# Reshaping a minibinder against an Emticicia HTH-type transcriptional regulator

This site on an HTH-type transcriptional regulator from Emticicia poses a problem of mixed chemistry. Its helices present aromatic and aliphatic side chains among charged ones, so a binder must cover greasy surface without stranding polar groups away from water.

Target sequence: MKTEEIRQQFVQAWGVLGTSWGISRSMAQVHALLLLSKSEMSTEEVMEELKLSRGNVNMVLRDLVGWNLIYKQTKPGDRKEYFIAEHDIWQIAVRVITERKKREIMPAKQTVKMLMANATDTKDADQLHVKNMLSELNSFIEQMDTLSDLLLKAEKNALLKNVLKLMS

Starting minibinder, 82 residues: DPIVDLVKFLAERSPNKELGDQAVKFAKAYVRFSEKIAQFEKDIEKEKKKDPQKLALLEMQKKQLSLGRFFLQMAILFLLRQ

A model of the two together, with the target as the first chain:
């Protein structure tokens, strides 16, 4: 198989997988392009390769930097901005897990705990129902928090047996 | 299901059959989460313009299912790495 065919297959596959990771399709395409490059790429090179506007590319690159998936670099005497991706796929996974924990799990835990504290009259059938629903949601969120912690330990060479026990 | 078939293909090439078999089980769970998410999407659509508190709870439940599905995906990748 030719190198360009492998490259195109990777961009397509990563584009699909990235959206399931909670990033936009545009973020996944730019991220895939940078992953294939072993050196930094300028904004203009990304624009040319993906045939995207400067505004679109700038927004996507800023988002990818905010997720810690790529790094911005500047070169002395060069006005262009350059970007290079984290190439360790396991570090990429760690950063996606870490960002989603911060953005999704932590706020949900705080919100549900607050709402449970307000539903205190267990003799009211409607309040009891809401409290039970919140308790089930809280349990699910705690399981997701625990799973995220176990996945981060597994990346640090912790045994995956703990993940298997939690999911079995 | 195409996702389960892909994971089976990769598991057959994994050096650890036991971990590969577990990855297939997680792929099946991934599909079940996708089905639940689709059901919540329908429930959310029905609840629009009705009870804002019930709608917010449904949205939170769907969001947490989507996150759980992502963690299943990560677990599959880590299992197949081993």
């Amino acid at each position: 198989m030719k190198t360009e065919e492998i490259r195109q297959q990777f961009v397509q596959a990563w584009g699909v997988l990235g959206t399931s990771w909670g990033i936009s399709r545009s973020m996944a395409q730019v991220h895939a392009l940078l992953l294939l490059s072993k050196s930094e790429m300028s904004t203009e090179e990304v624009m040319e390769e993906l045939k995207l506007s400067r505004g679109n590319v700038n927004m996507v690159l800023r988002d990818l930097v905010g997720w810690n998936l790529i790094y911005k670099q500047t070169k002395p005497g060069d006005r262009k901005e350059y970007f290079i991706a984290e190439h360790d796929i396991w570090q990429i996974a760690v950063r996606v897990i870490t960002e989603r924990k911060k953005r999704e799990i932590m706020p949900a835990k705080q919100t549900v705990k607050m709402l449970m504290a307000n539903a205190t009259d267990t003799k009211d059938a409607d309040q009891l129902h809401v409290k039970n629903m919140l308790s089930e949601l809280n349990s699910f969120i705690e399981q997701m928090d625990t799973l995220s912690d176990l996945l981060l330990k597994a990346e640090k060479n912790a045994l995956l047996k703990n993940v298997l026990k939690l999911m079995s | 299901d195409p996702i389960v078939d892909l994971v089976k293909f990769l598991a057959e090439r994994s050096p650890n059959k036991e971990l590969g078999d577990q990855a297939v089980k997680f792929a099946k769970a991934y599909v079940r989460f996708s089905e639940k998410i689709a059901q919540f999407e329908k429930d959310i659509e029905k609840e629009k313009k009705k009870d804002p508190q019930k709608l917010a709870l449904l949205e939170m439940q769907k969001k947490q299912l989507s996150l759980g599905r992502f963690f299943l995906q990560m677990a599959i990748l880590f299992l197949l790495r081993q």

All structures and binding changes here come from computation, and none has been measured.

Initially, the binder's third helix supplies most of the interface. Its Leu67, Phe70, Phe71 and Met74 cover a patch that includes target Trp21, Ile97, Arg100 and Ile105. Each step makes one or more swaps in the current lead, meaning the best binder so far.

## Step 1: Phe78Gln

Introducing Phe78Gln is predicted to raise binding to the target. Near the end of helix 3, the phenylalanine lies against target Trp90, Ala93, Ile97, Leu151 and Leu160, whereas glutamine meets Trp90 and Ala154. Binder Phe26 also moves onto target Leu159 and Leu160. Lost hydrophobic contact does not explain a gain, though removing the ring may let neighboring surfaces settle. Gln78 is carried forward.

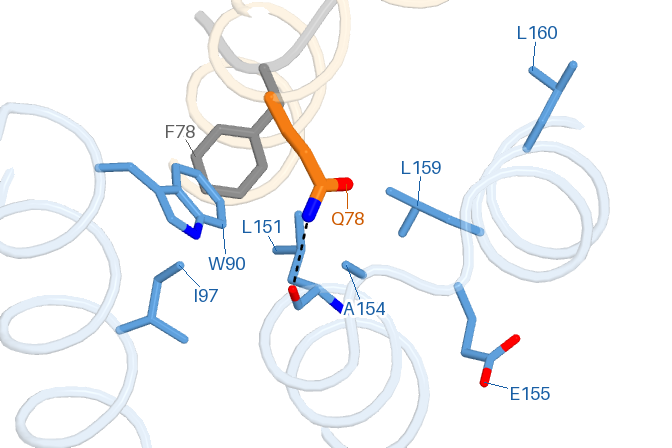
Phe78Gln near target Trp90, Leu151 and Ala154, with the old side chain gray, the new one orange and target residues blue. Here and below, any dashes link polar atoms that lie close in one sampled model; some don't hold up in repeat predictions, and the text doesn't count them.

## Step 2: Lys25Met, Leu65Ile and Leu67Tyr

Predicted binding after Lys25Met, Leu65Ile and Leu67Tyr is far weaker, and no reliable bound arrangement emerges. In the current lead, Lys25 has no stable contact, Leu65 touches target Phe140, and Leu67 sits among target Arg100, Glu104 and Ile105. Tyrosine may be too bulky there, but the effects cannot be separated.

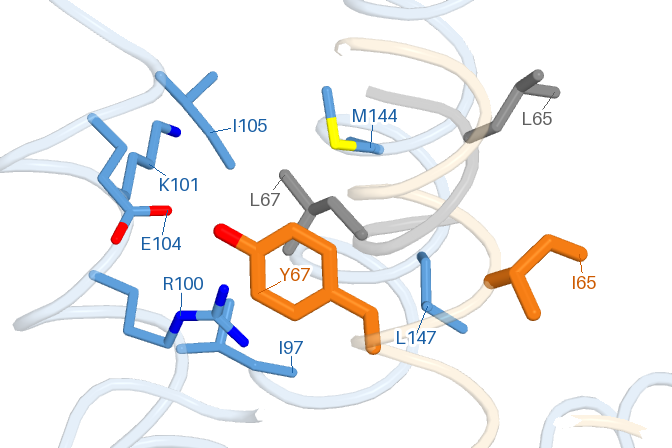
Leu67Tyr and Leu65Ile, with target Arg100, Glu104, Ile105 and Met144.

## Step 3: Gln78Arg and Arg81Lys

Together, Gln78Arg and Arg81Lys render the binder less potent in predicted binding. Arg78 keeps the glutamine's partners, target Trp90 and Ala154, but Lys81 loses the contact that Arg81 makes with Trp90. Arginine's flat guanidinium group may suit the indole better in this arrangement. Neither swap is kept.

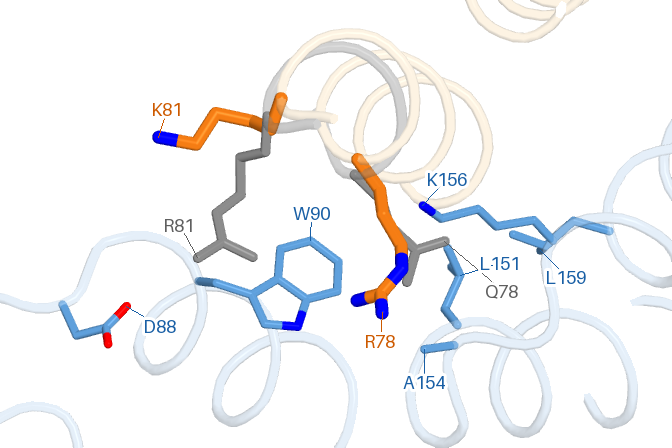
Gln78Arg and Arg81Lys, with target Trp90, Ala154 and Lys156.

## Step 4: Leu67Met

After Leu67Met, the binder is expected to hold the target more loosely than the current lead does. Methionine still meets target Arg100 and Glu104 but misses Ile105, and a new contact between binder Gln78 and target Lys156 does not compensate. Branched leucine probably fills this space better than a slender, flexible chain, and it stays.

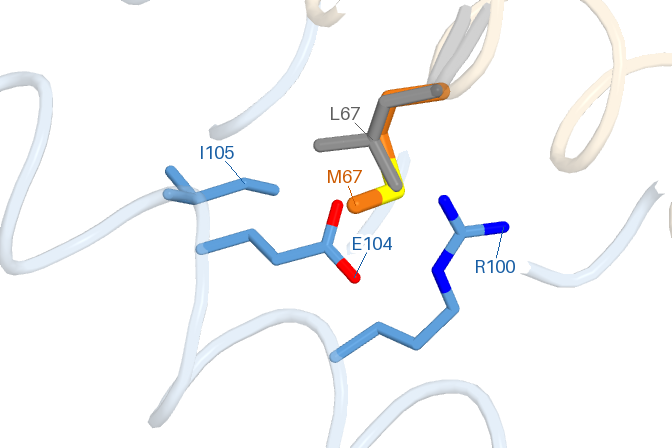
Leu67Met beside target Arg100, Glu104 and Ile105.

## Step 5: Gln22Val, Gln64Phe and Phe71Ile

Introducing Gln22Val, Gln64Phe and Phe71Ile sharply lowers predicted binding, leaving the binder's placement uncertain. In the current lead, Gln22 touches target Leu160, Gln64 meets target Phe140 and Ile141, and Phe71 nests among target Ile97, Ile105, Met144, Ser148 and Leu151. Shrinking that ring could leave a cavity, and a new ring at 64 could crowd the interface, but neither change is tested alone.

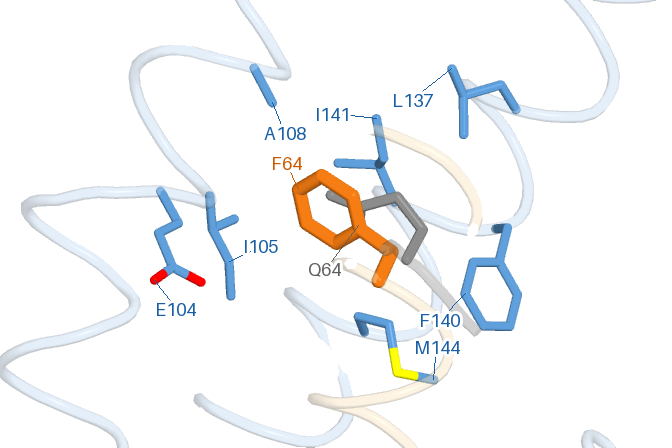
Gln64Phe among target Leu137, Phe140 and Ile141.

## Step 6: Arg81Tyr and Gln82Tyr

Computed binding after Arg81Tyr and Gln82Tyr is weaker. Binder position 81 lets go of target Trp90, while the terminal residue, which as glutamine only grazes target Lys156, now lies against that tryptophan. An aromatic contact from the chain's end apparently does not replace the arginine's, and both swaps are dropped.

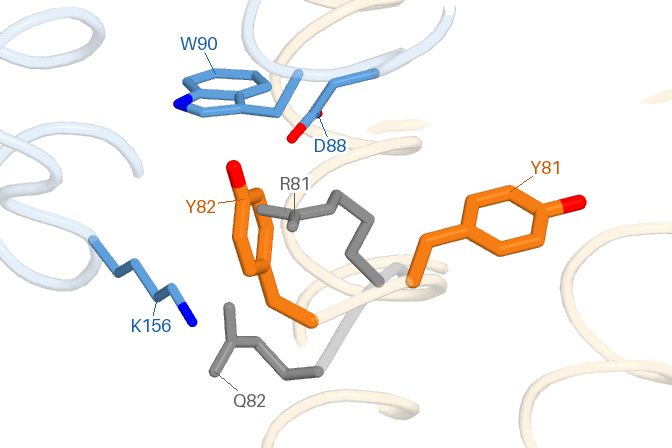
Gln82Tyr and Arg81Tyr, with target Asp88, Trp90 and Lys156.

## Step 7: Leu67Phe and Phe70Asp

Leu67Phe with Phe70Asp makes the modelled binder far less potent, with no dependable picture of the complex. Binder Phe70 normally covers target Trp21, Val96, Ile97 and Arg100, next to where binder Leu67 meets target Ile105. Burying a carboxylate on that largely nonpolar patch is likely costly, although the larger residue at 67 may share the blame.

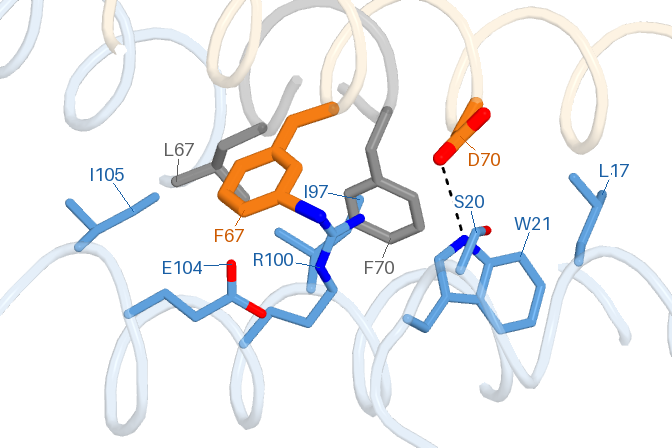
Leu67Phe and Phe70Asp, with target Trp21, Ile97, Arg100 and Ile105.

## Step 8: Ile3Glu, Gln53Glu and Gln64Met

After Ile3Glu, Gln53Glu and Gln64Met, the binder is predicted to hold on about as tightly as the current lead. Neither glutamate engages the target, and binder Gln53's faint touch on target Val130 disappears. Met64 keeps target Phe140 and Ile141 while adding Glu104, Ala108 and Leu137. The broader contact brings no net benefit in this combination, so the lead stands.

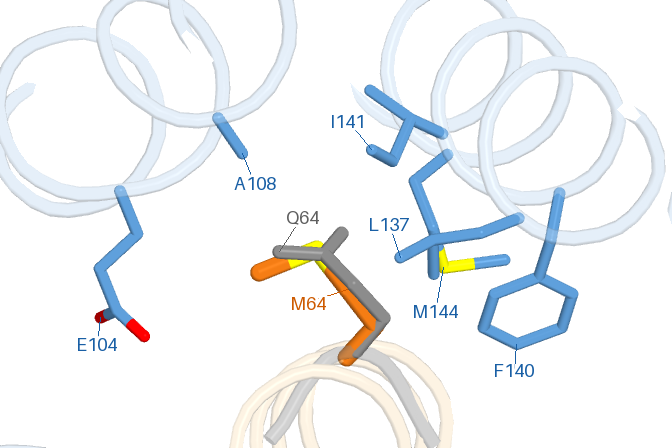
Gln64Met among target Ala108, Leu137, Phe140 and Ile141.

## Step 9: Phe26Leu and Gln73His

Introducing Phe26Leu and Gln73His raises predicted binding. On binder helix 2, leucine retains target Leu160 and Val163 but gives up Leu159. Binder Gln73 brushes target Ser20 and Trp21, and histidine brushes only the latter. These contacts offer no clear reason for the gain. Both swaps enter the current lead.

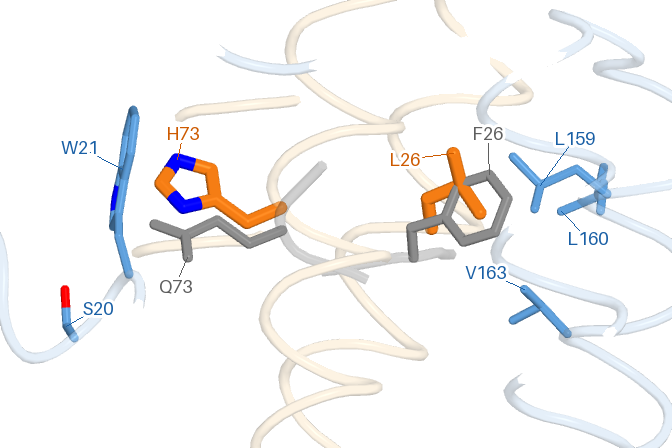
Phe26Leu and Gln73His, with target Trp21, Leu160 and Val163.

## Step 10: Leu26Phe, Ile37Thr and Leu55Glu

Modelled binding after Leu26Phe, Ile37Thr and Leu55Glu is far stronger, and the binder shifts on the target. Its position 26 leaves target Leu160 and Val163 for Phe140, Gln143, Met144 and Leu147, a mostly hydrophobic bed suited to a ring. Binder Glu18 and Leu19 now reach target Leu150, with Leu19 also meeting target Leu151.

Binder positions 37 and 55 make no lasting contact before or after. Since earlier designs have Phe26 without this arrangement, the polar swaps may favor it indirectly, but no single swap can be credited. All three are carried forward.

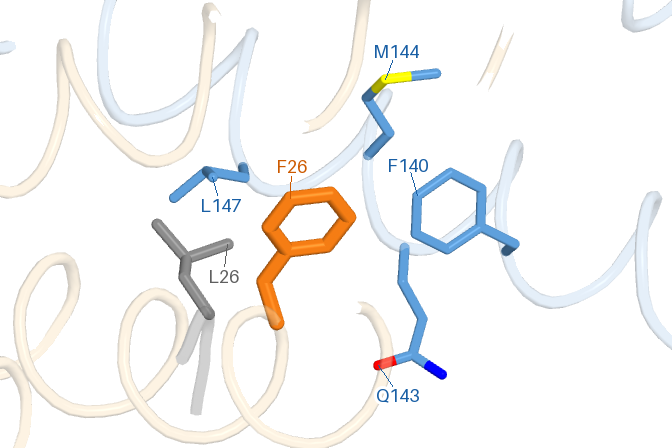
Leu26Phe, with the old binder laid onto the new pose, beside target Phe140, Gln143, Met144 and Leu147.

## Step 11: Gln22Ile, Met60Phe and Arg69Lys

Gln22Ile, Met60Phe and Arg69Lys leave the binder less potent in the prediction. Ile22 still touches target Thr146, Leu147 and Leu150 but cannot make glutamine's hydrogen bond to the Gln143 backbone. Lys69 loses arginine's contacts with target Ser20 and Trp21, including a hydrogen bond to the Ser20 backbone. Phe60 keeps target Leu137 and adds Ala108 and Thr111, yet the lost polar bonds plausibly outweigh the extra packing.

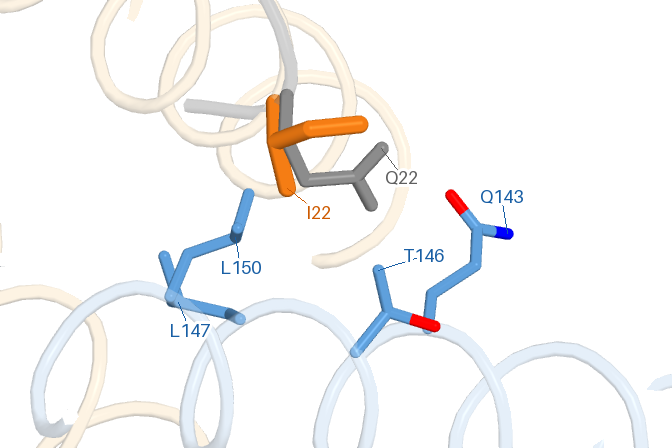
Gln22Ile beside target Gln143, Thr146, Leu147 and Leu150.

## Step 12: Phe40Tyr, Leu57Phe and Leu67Phe

After Phe40Tyr, Leu57Phe and Leu67Phe, the computed grip is looser than the current lead's. Tyr40 keeps target Met133 but loses His129, while Phe57 spreads from target Leu134 onto Met133 and Leu137 as well. Phe67 misses target Ile105, as methionine does, and binder Lys54 loses its salt bridge to target Asp126. Any of these losses could contribute.

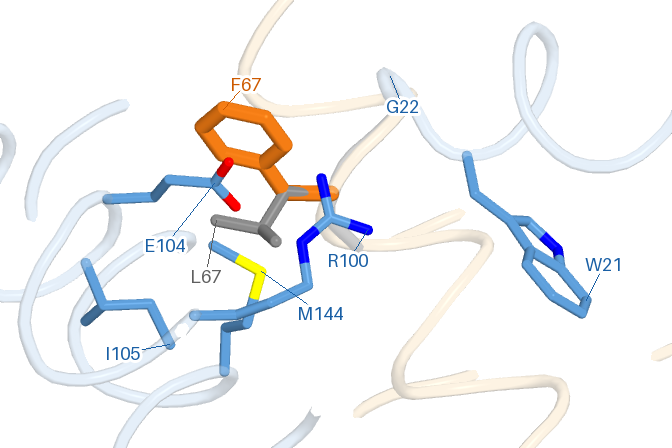
Leu67Phe among target Arg100, Glu104, Ile105 and Met144.

## Step 13: Phe33Ile and Asp43Gln

Introducing Phe33Ile and Asp43Gln is expected to lower binding greatly. Binder Phe33 covers target Glu136, Leu137 and Phe140, whereas isoleucine ends up against target Leu166. The binder shifts, losing its Glu18 and Leu19 contacts and returning Phe26 to target Leu160 and Val163. Binder Asp43 only skims target His129, and Gln43 has no stable partner, so the missing ring is the likelier cause, though unproven.

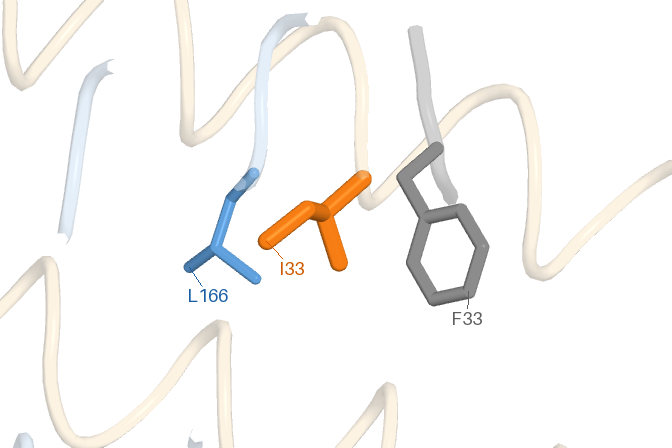
Phe33Ile and target Leu166, with the old binder laid onto the new pose.

## Step 14: Ala23Ser and Arg81Lys

Predicted binding after Ala23Ser and Arg81Lys is about the same. Either residue at binder position 23 just grazes target Leu147. Lys81 preserves both the contact with target Trp90 and the salt bridge to target Glu155. That acidic partner may explain why lysine stays engaged here, unlike in step 3. The current lead is unchanged.

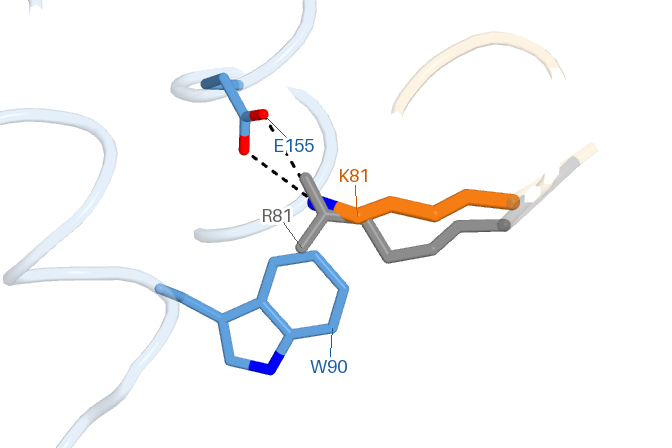
Arg81Lys beside target Trp90 and Glu155.

## Step 15: Glu18Met

Glu18Met renders the binder less potent in computed binding. Both side chains touch target Leu150, but elsewhere binder Arg69 loses packing against target Ser20 and Trp21, and binder Phe71 against target Arg100. The local contacts do not explain the decline, and glutamate stays.

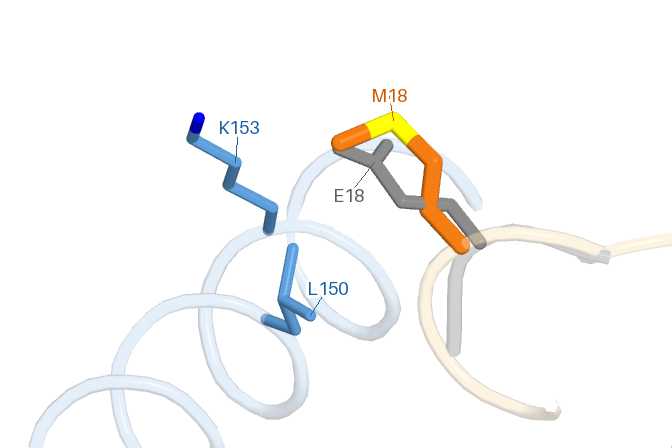
Glu18Met near target Leu150 and Lys153.

## The resulting design and what this target favors

The best design comes from step 10. It carries Ile37Thr, Leu55Glu, Gln73His and Phe78Gln, and is predicted to bind far better than the start, with a confidently modelled interface.

Final sequence: DPIVDLVKFLAERSPNKELGDQAVKFAKAYVRFSEKTAQFEKDIEKEKKKDPQKEALLEMQKKQLSLGRFFLHMAILQLLRQ

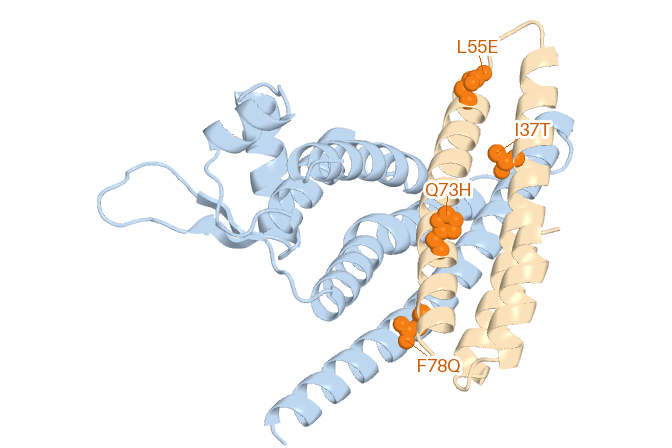
The whole final complex, with the target pale blue, the binder pale orange and side chains that differ from the start as orange spheres.

The predictions favor a binder that engages with two helices. On its helix 2, aromatic Phe26 and Phe33 cover the surface around target Phe140. On its helix 3, Phe70 and Phe71 cover the patch around target Ile97, while leucine at 67 reaches target Ile105.

Around this core, they favor polar binder residues: Gln22 and Arg69 for hydrogen bonds to the target's backbone, Lys54 opposite target Asp126, and a positive charge at 81 beside target Trp90 and Glu155. Single swaps support binder Glu18, Leu67 and Gln78. The other preferences, including Thr37, Glu55 and His73, rest on grouped swaps or modelled contacts.

The predictions argue against shrinking or charging the core rings, replacing binder Leu67 with methionine or an aromatic, and trading hydrogen bonds for hydrophobic bulk.